# Fitting a minibinder to a strand edge of 6-carboxy-5,6,7,8-tetrahydropterin synthase

This site mixes exposed backbone, oily aromatic rings and charged side chains. A binder has to cover the rings while replacing the hydrogen bonds that nearby polar groups would otherwise make with water. The target is 6-carboxy-5,6,7,8-tetrahydropterin synthase from Jeotgalicoccus, possibly just one domain of it, and the binder has 72 residues.

Target: MNINDVKPPAEFKYFEEQVTIHKHFSFICDNRIFFSNTAFKDLKNHHYSFSIEISSPVNALGLATDFHLIDKIYDEEIGIKLDNCLLNETLPEMNTTAENISYWLFEELSARLPENDVLLKVTLYENPRQGVTITKQMTLHKFT

Starting binder: SIRVRLSDMGRAGFLAIFIAQVGISPDSEEAEIFAQRLENDEDTEDNPFVIEVDESNEDALRALAEARAAAQ

Backbone model:
Amino acid sequence: MNINDVKPPAEFKYFEEQVTIHKHFSFICDNRIFFSNTAFKDLKNHHYSFSIEISSPVNALGLATDFHLIDKIYDEEIGIKLDNCLLNETLPEMNTTAENISYWLFEELSARLPENDVLLKVTLYENPRQGVTITKQMTLHKFT
Amino acid sequence: SIRVRLSDMGRAGFLAIFIAQVGISPDSEEAEIFAQRLENDEDTEDNPFVIEVDESNEDALRALAEARAAAQ
């Protein structure tokens, strides 16, 4: 059999539960991080990366949320505030630490995902050796 | 204000300036966190540690003078 001979299956359904989608992004930016009103550290042309995990239902065709939709959300609404930006200017008025950036990413992505998708986790790497993780469970405490 | 960099002096002097400028105890959590960042994070031309010393803060100015003297 050749791939060109392949016909659609009689039954598309095989798994009817949820999967976890993984995506990875990176951006380069300038950032000033403060230790007091007068002490700070500058990061110039600094490379951040982050990974996300999304719980997504598998549809009748065996498909979860399209990876390209997630890319479009990032590219059009989130990455425009990060890549080639000064984070102190484009992000909310806060100390732009890895911790606060991770939480901002969690909130912004959560607000923009399709209704049936659930953002489970954001892990932001300040550098290849160090990162911060925000999980959905961690964010639930602010409502109690 | 007077802008000083960690590269202009040693970590002990730089930490003393931070403590004096903020007005905290050397034993405070804030001082210990900053000290750990100075010890563990890279200080480079692209990623500098900086303090803006208030010229009206006499304790900070004294710490700065002592740090500069120790660096000679």

At the start, binder residues 46 to 52 run alongside target residues 38 to 44, and the binder's helices reach target F35. All structures and effects come from comparing computed models, not from measurement. Each design is made from the baseline, the best design so far, and judged against it. Edits always refer to the binder.

## The loop and second strand

Q: What do N47→D and P48→A do in the binder's loop?

A: They are predicted to be neutral, and the baseline stays. D47 loses the asparagine's backbone hydrogen bond to target K41 and its contact with target L43, while A48 keeps the backbone pairing with target D42. Binder D41 gains a salt bridge to target K41 as binder E42 loses its bond there, so gains may offset losses.

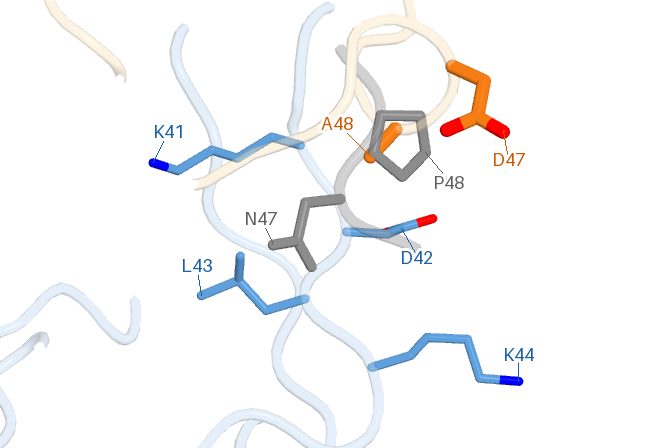
P48→A and N47→D beside target K41, D42, L43 and K44, with old side chains gray, new ones orange and target residues blue. In every panel, a dashed line is a polar contact in that particular model; the description keeps to bonds found in a majority of the models.

Q: How do Q36→R, in the second helix, and P48→D fare?

A: The pair is predicted to be harmful. Position 36 has no lasting target contact either way. D48 loses the pairing with target D42, perhaps through repulsion between the acids. Binder E42 and N47 also release target K41, and new salt bridges to target K41 and R129 apparently fail to compensate.

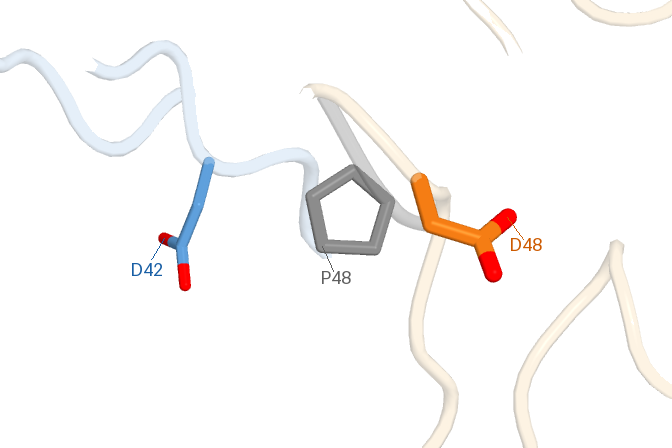
P48→D beside target D42.

Q: What follows from N47→L with F49→E?

A: A strongly deleterious effect is predicted, with no reliable placement of the binder. In the baseline, F49 lies against target F35 and K41. Glutamate probably suits that aromatic neighbor poorly, though the leucine may share the blame.

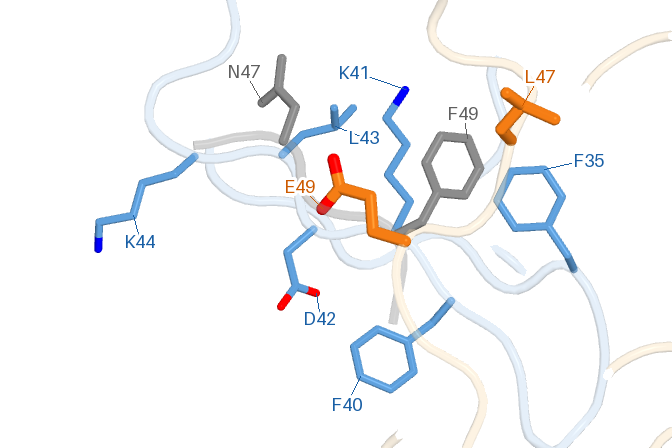
F49→E and N47→L with target F35 and F40 through K44.

## The helices and the paired strand

Q: What about V22→N in the first helix and E52→D in the second strand?

A: These edits are predicted to stabilize the complex, and they enter the baseline. V22 only grazes target S36, whereas N22 hydrogen-bonds to it, a natural match of amide and hydroxyl. The shorter D52 gives up contact with target F40 but keeps its backbone pairing with target T38. The new bond is a plausible source of the gain, but neither edit is tested alone.

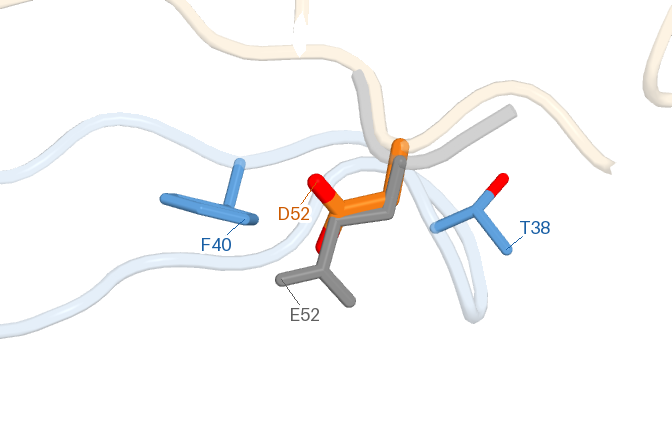
E52→D near target T38 and F40.

Q: How does the binder respond to R3→M, in the first strand, and P48→N?

A: The combination is predicted to be very harmful. M3 removes a positive charge near target R32, and N48 keeps the pairing with target D42 while adding another hydrogen bond. However, binder E42 and N47 lose their bonds to target K41, and binder R37 loses the salt bridge it makes to target E126 in this baseline. Those losses may outweigh the local gains.

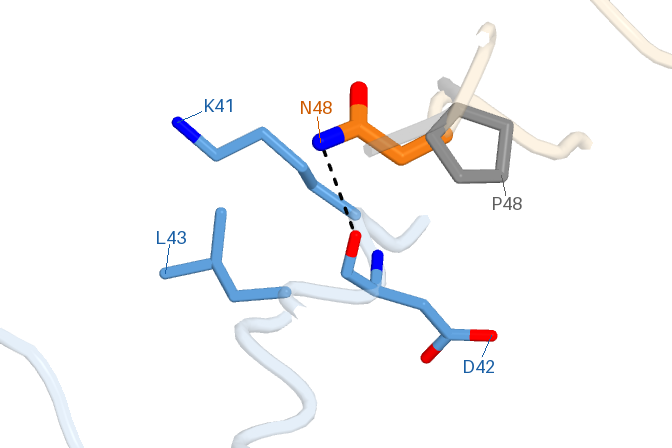
P48→N beside target K41, D42 and L43.

Q: What happens with D41→R in the loop and F49→H?

A: They are predicted to destabilize the complex severely, leaving its arrangement uncertain. Binder D41 sits at the fringe of target K41, so arginine could bring like charges together. Histidine keeps a ring at 49, but a smaller, more polar one that may cover target F35 less well.

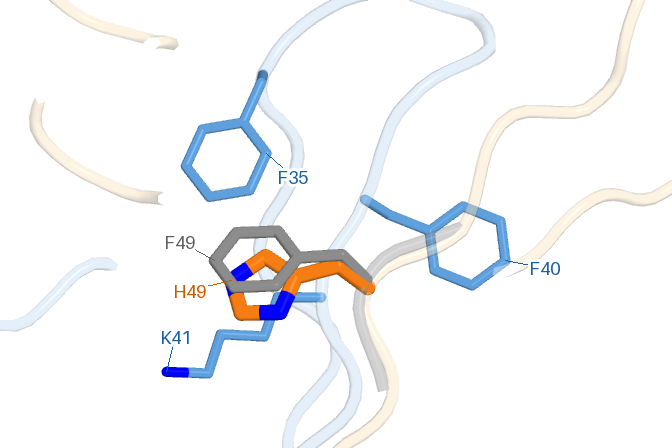
F49→H with target F35, F40 and K41.

Q: And R3→E together with R37→K in the second helix?

A: The predicted effect is deleterious. E3 forms no lasting contact, despite being opposite in charge to target R32. K37 still leans on target F35 but lacks the salt bridge to target E126. Arginine's longer reach and broader charged tip may be needed to touch both.

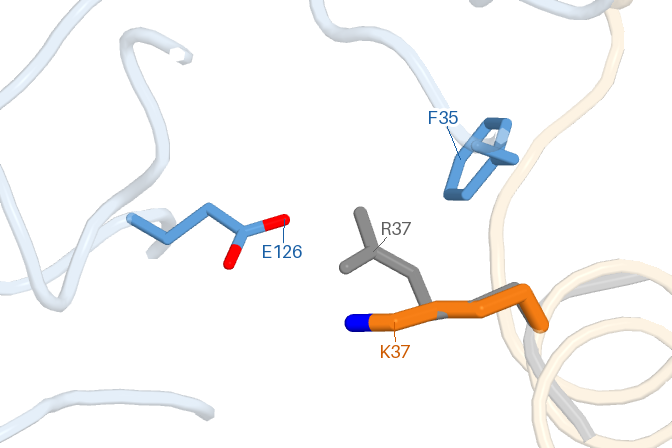
R37→K with target F35 and E126.

## Around target F35 and K41

Q: What is the effect of N47→I and F49→W?

A: It is predicted to be strongly harmful. W49 still touches target F35 and K41, and I47 rests against target K41 through L43. Yet position 47 loses its hydrogen bonds to target K41 and K44, and the links from binder R37 to target E126 and binder E42 to target K41 disappear. Extra nonpolar bulk seems a poor exchange for them.

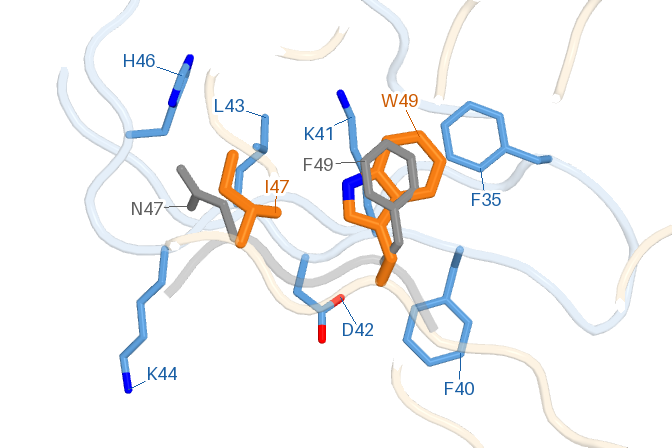
N47→I and F49→W with target F35, F40 through K44, and H46.

Q: What if F49→W comes with F18→V in the first helix?

A: This design is predicted to be highly deleterious, and no dependable binding position emerges. Baseline F18 covers target F35, S36 and A39. Shrinking one of the rings around target F35 while enlarging another probably spoils their fit.

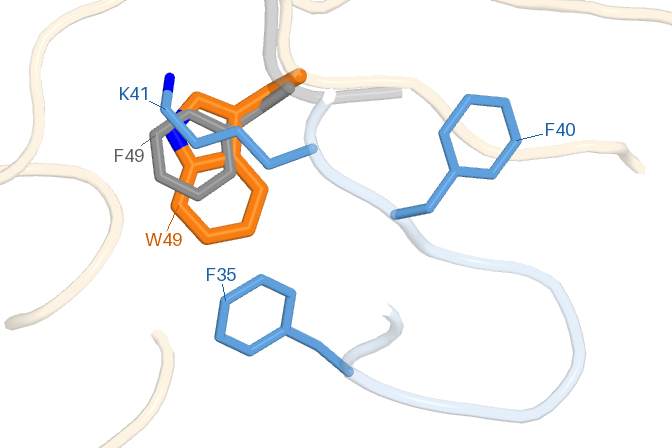
F49→W with target F35, F40 and K41.

Q: Where do F18→M and I51→T, in the second strand, lead?

A: They are predicted to destabilize the complex greatly. M18 only skims the surface that phenylalanine covers. T51 stays against target A39 and adds a hydrogen bond to the backbone of target T38, while binder R3 and Q21 pick up contacts. These additions seem unable to replace close nonpolar packing.

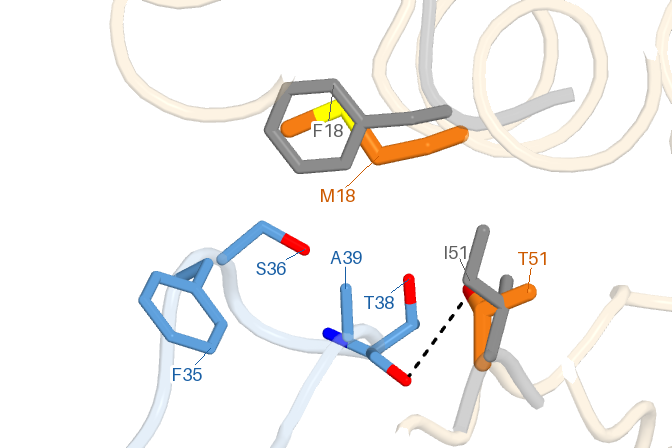
F18→M and I51→T with target F35, S36, T38 and A39.

Q: How do P48→K and F49→Y compare with the baseline?

A: They are predicted to be harmful. K48 keeps the backbone pairing with target D42 but makes no salt bridge to it, and Y49 retains the phenylalanine's partners. Salt bridges to target K41 and R129 appear elsewhere, but the one to target E126 goes, as do the bonds from binder E42 and N47 to target K41. The loop may be settling differently.

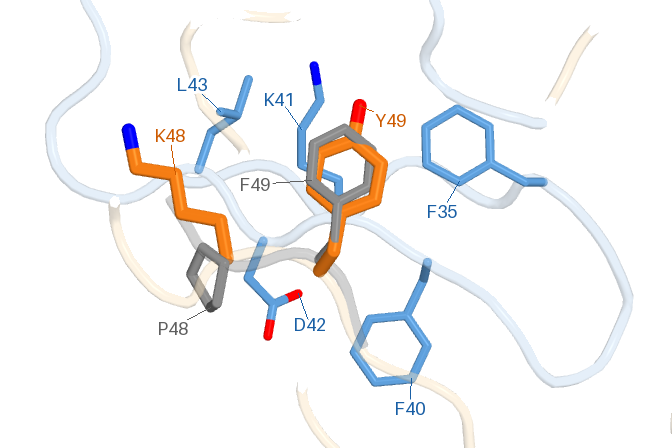
P48→K and F49→Y with target F35 and F40 through L43.

Q: What comes of Q21→M in the first helix and F49→A?

A: A large deleterious effect is predicted, and the binder cannot be placed with confidence. Q21 only brushes target T38, so the likelier cause is the missing ring at 49, which would leave a gap beside target F35 and K41.

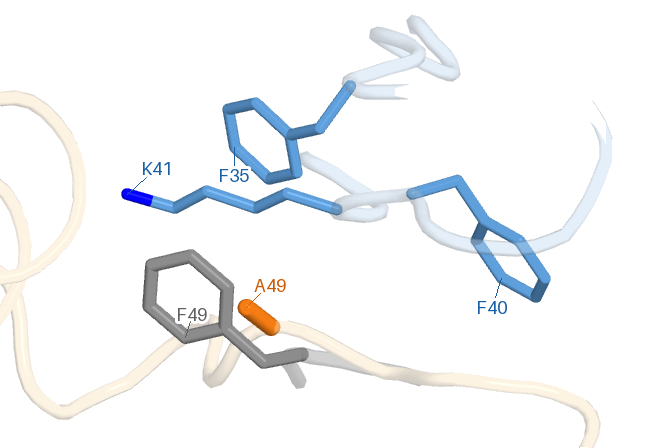
F49→A with target F35, F40 and K41.

## The loop and neighboring helices

Q: What do Q21→E and N47→Q do?

A: They are predicted to be beneficial, and both are carried into the baseline. E21 remains at the margin of target T38. Q47 keeps the asparagine's contacts with target K41, L43 and K44 and adds a hydrogen bond to target H46. The same amide on a longer arm plausibly explains the gain, though E21 may contribute.

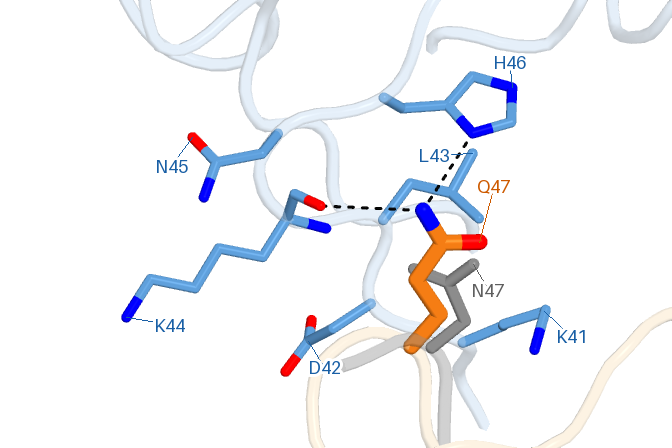
N47→Q beside target K41 through H46.

Q: How does R3→M fare alongside D46→R in the loop?

A: The pair is predicted to be severely harmful, with no trustworthy model of the complex. Binder D46 pairs its backbone with target K44 and lies against that lysine. Arginine there may be repelled, although the effect of M3 cannot be separated out.

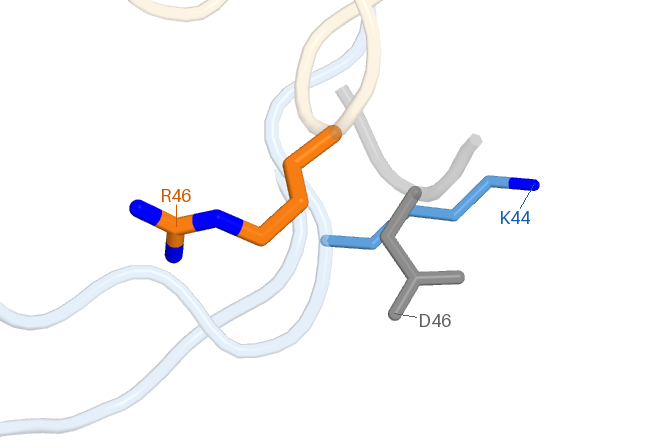
D46→R beside target K44.

Q: What about R37→M with E42→W in the loop?

A: These edits are predicted to destabilize the complex sharply, and the binder finds no definite position. Methionine cannot form the arginine's salt bridge to target E126. Tryptophan may also crowd the loop where the backbone of binder E42 bonds to target K41.

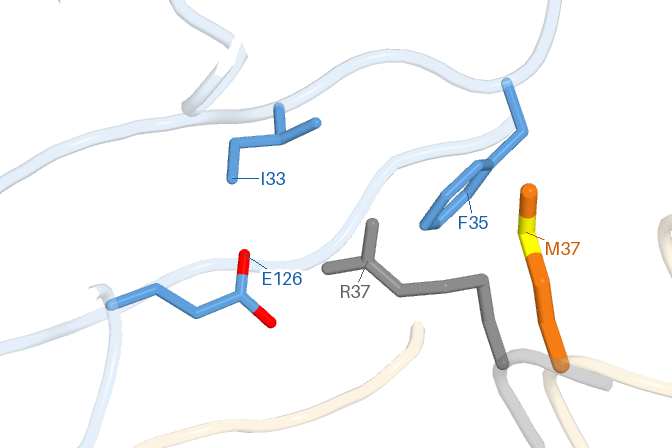
R37→M with target I33, F35 and E126.

Q: What results from F18→H and P48→V?

A: The prediction is strongly deleterious, leaving the binding mode unresolved. Histidine puts a polar ring where F18 meets nonpolar target F35 and A39. Branched valine may alter the backbone shape that P48 presents to target D42. Either could be responsible.

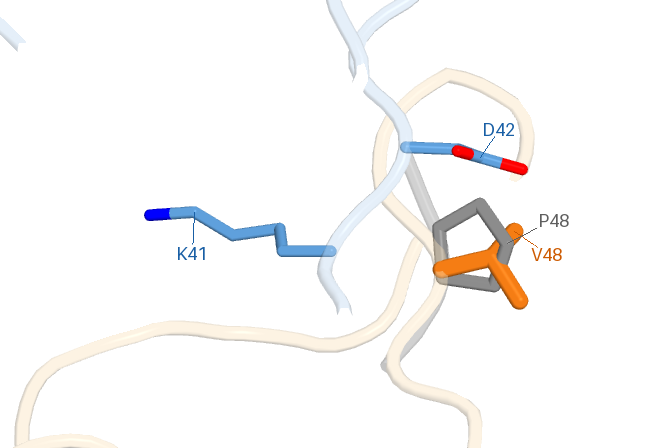
P48→V beside target K41 and D42.

Q: How does E21→Y combine with F49→Y?

A: Together they are predicted to be very harmful, and no convincing complex forms in the model. E21 hardly meets target T38, and Y49 keeps its contacts in the earlier design with K48. The contacts therefore do not explain a loss this large.

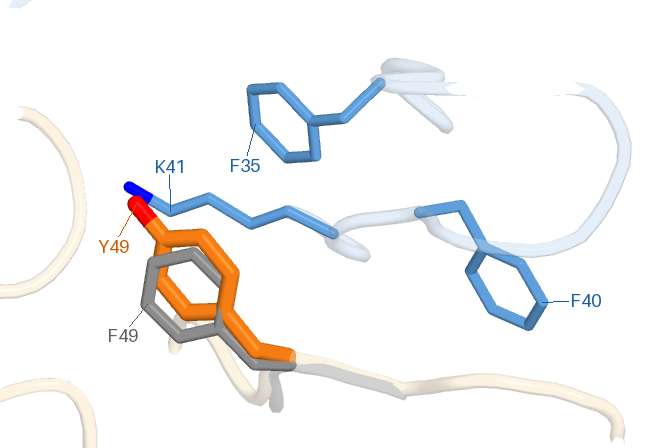
F49→Y with target F35, F40 and K41.

Q: What happens when R3→M accompanies E42→R?

A: The design is predicted to be deleterious. M3 again removes the like charge near target R32 without gaining a contact, and R42 keeps the backbone bond to target K41. No lost bond accounts for this result.

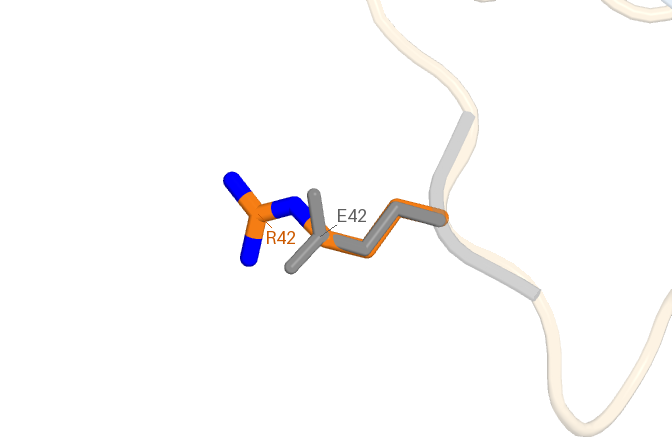
E42→R, with no target residue close enough to be drawn.

## The whole interface

The best design carries Q21→E, V22→N, N47→Q and E52→D. It is predicted to be far more favorable than the start, with a confidently modelled interface.

Final binder: SIRVRLSDMGRAGFLAIFIAENGISPDSEEAEIFAQRLENDEDTEDQPFVIDVDESNEDALRALAEARAAAQ

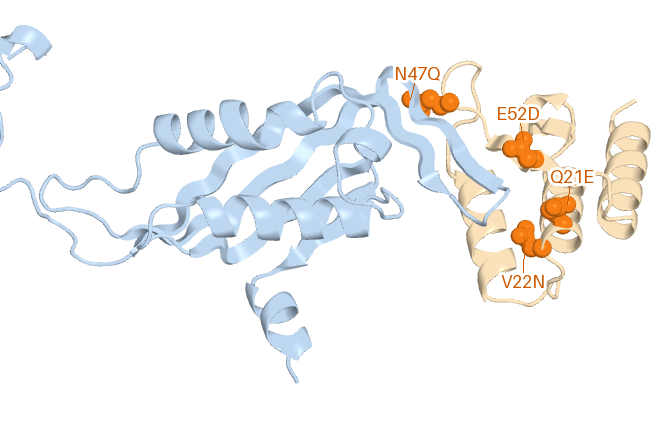
The final complex, with the target pale blue, the binder pale orange and side chains that differ from the start as orange spheres.

The predictions favor a binder that pairs its backbone with target T38, F40, D42 and K44, here through positions 52, 50, 48 and 46. Around target F35 and A39 they favor a nonpolar cluster of binder F18, F34, F49 and I51. Every design replacing F18 or F49 fares worse, even with another ring, although each also carries a second edit.

At the edges, the models prefer polar side chains of suitable reach: binder N22 for target S36, Q47 for target H46 and the backbone of K44, and R37 for target E126. They also favor keeping acids at binder 41, 42 and 46, near the target's lysines, and proline at 48, where only alanine appears in a design without a predicted penalty.

The changes to avoid, on these predictions, are resizing the phenylalanines, putting oily side chains at 47, adding positive charge to the loop, and trading away the loop's backbone bonds to target K41 for new salt bridges. Replacing binder R3 brings no predicted benefit in any pairing tried, despite its nearness to target R32.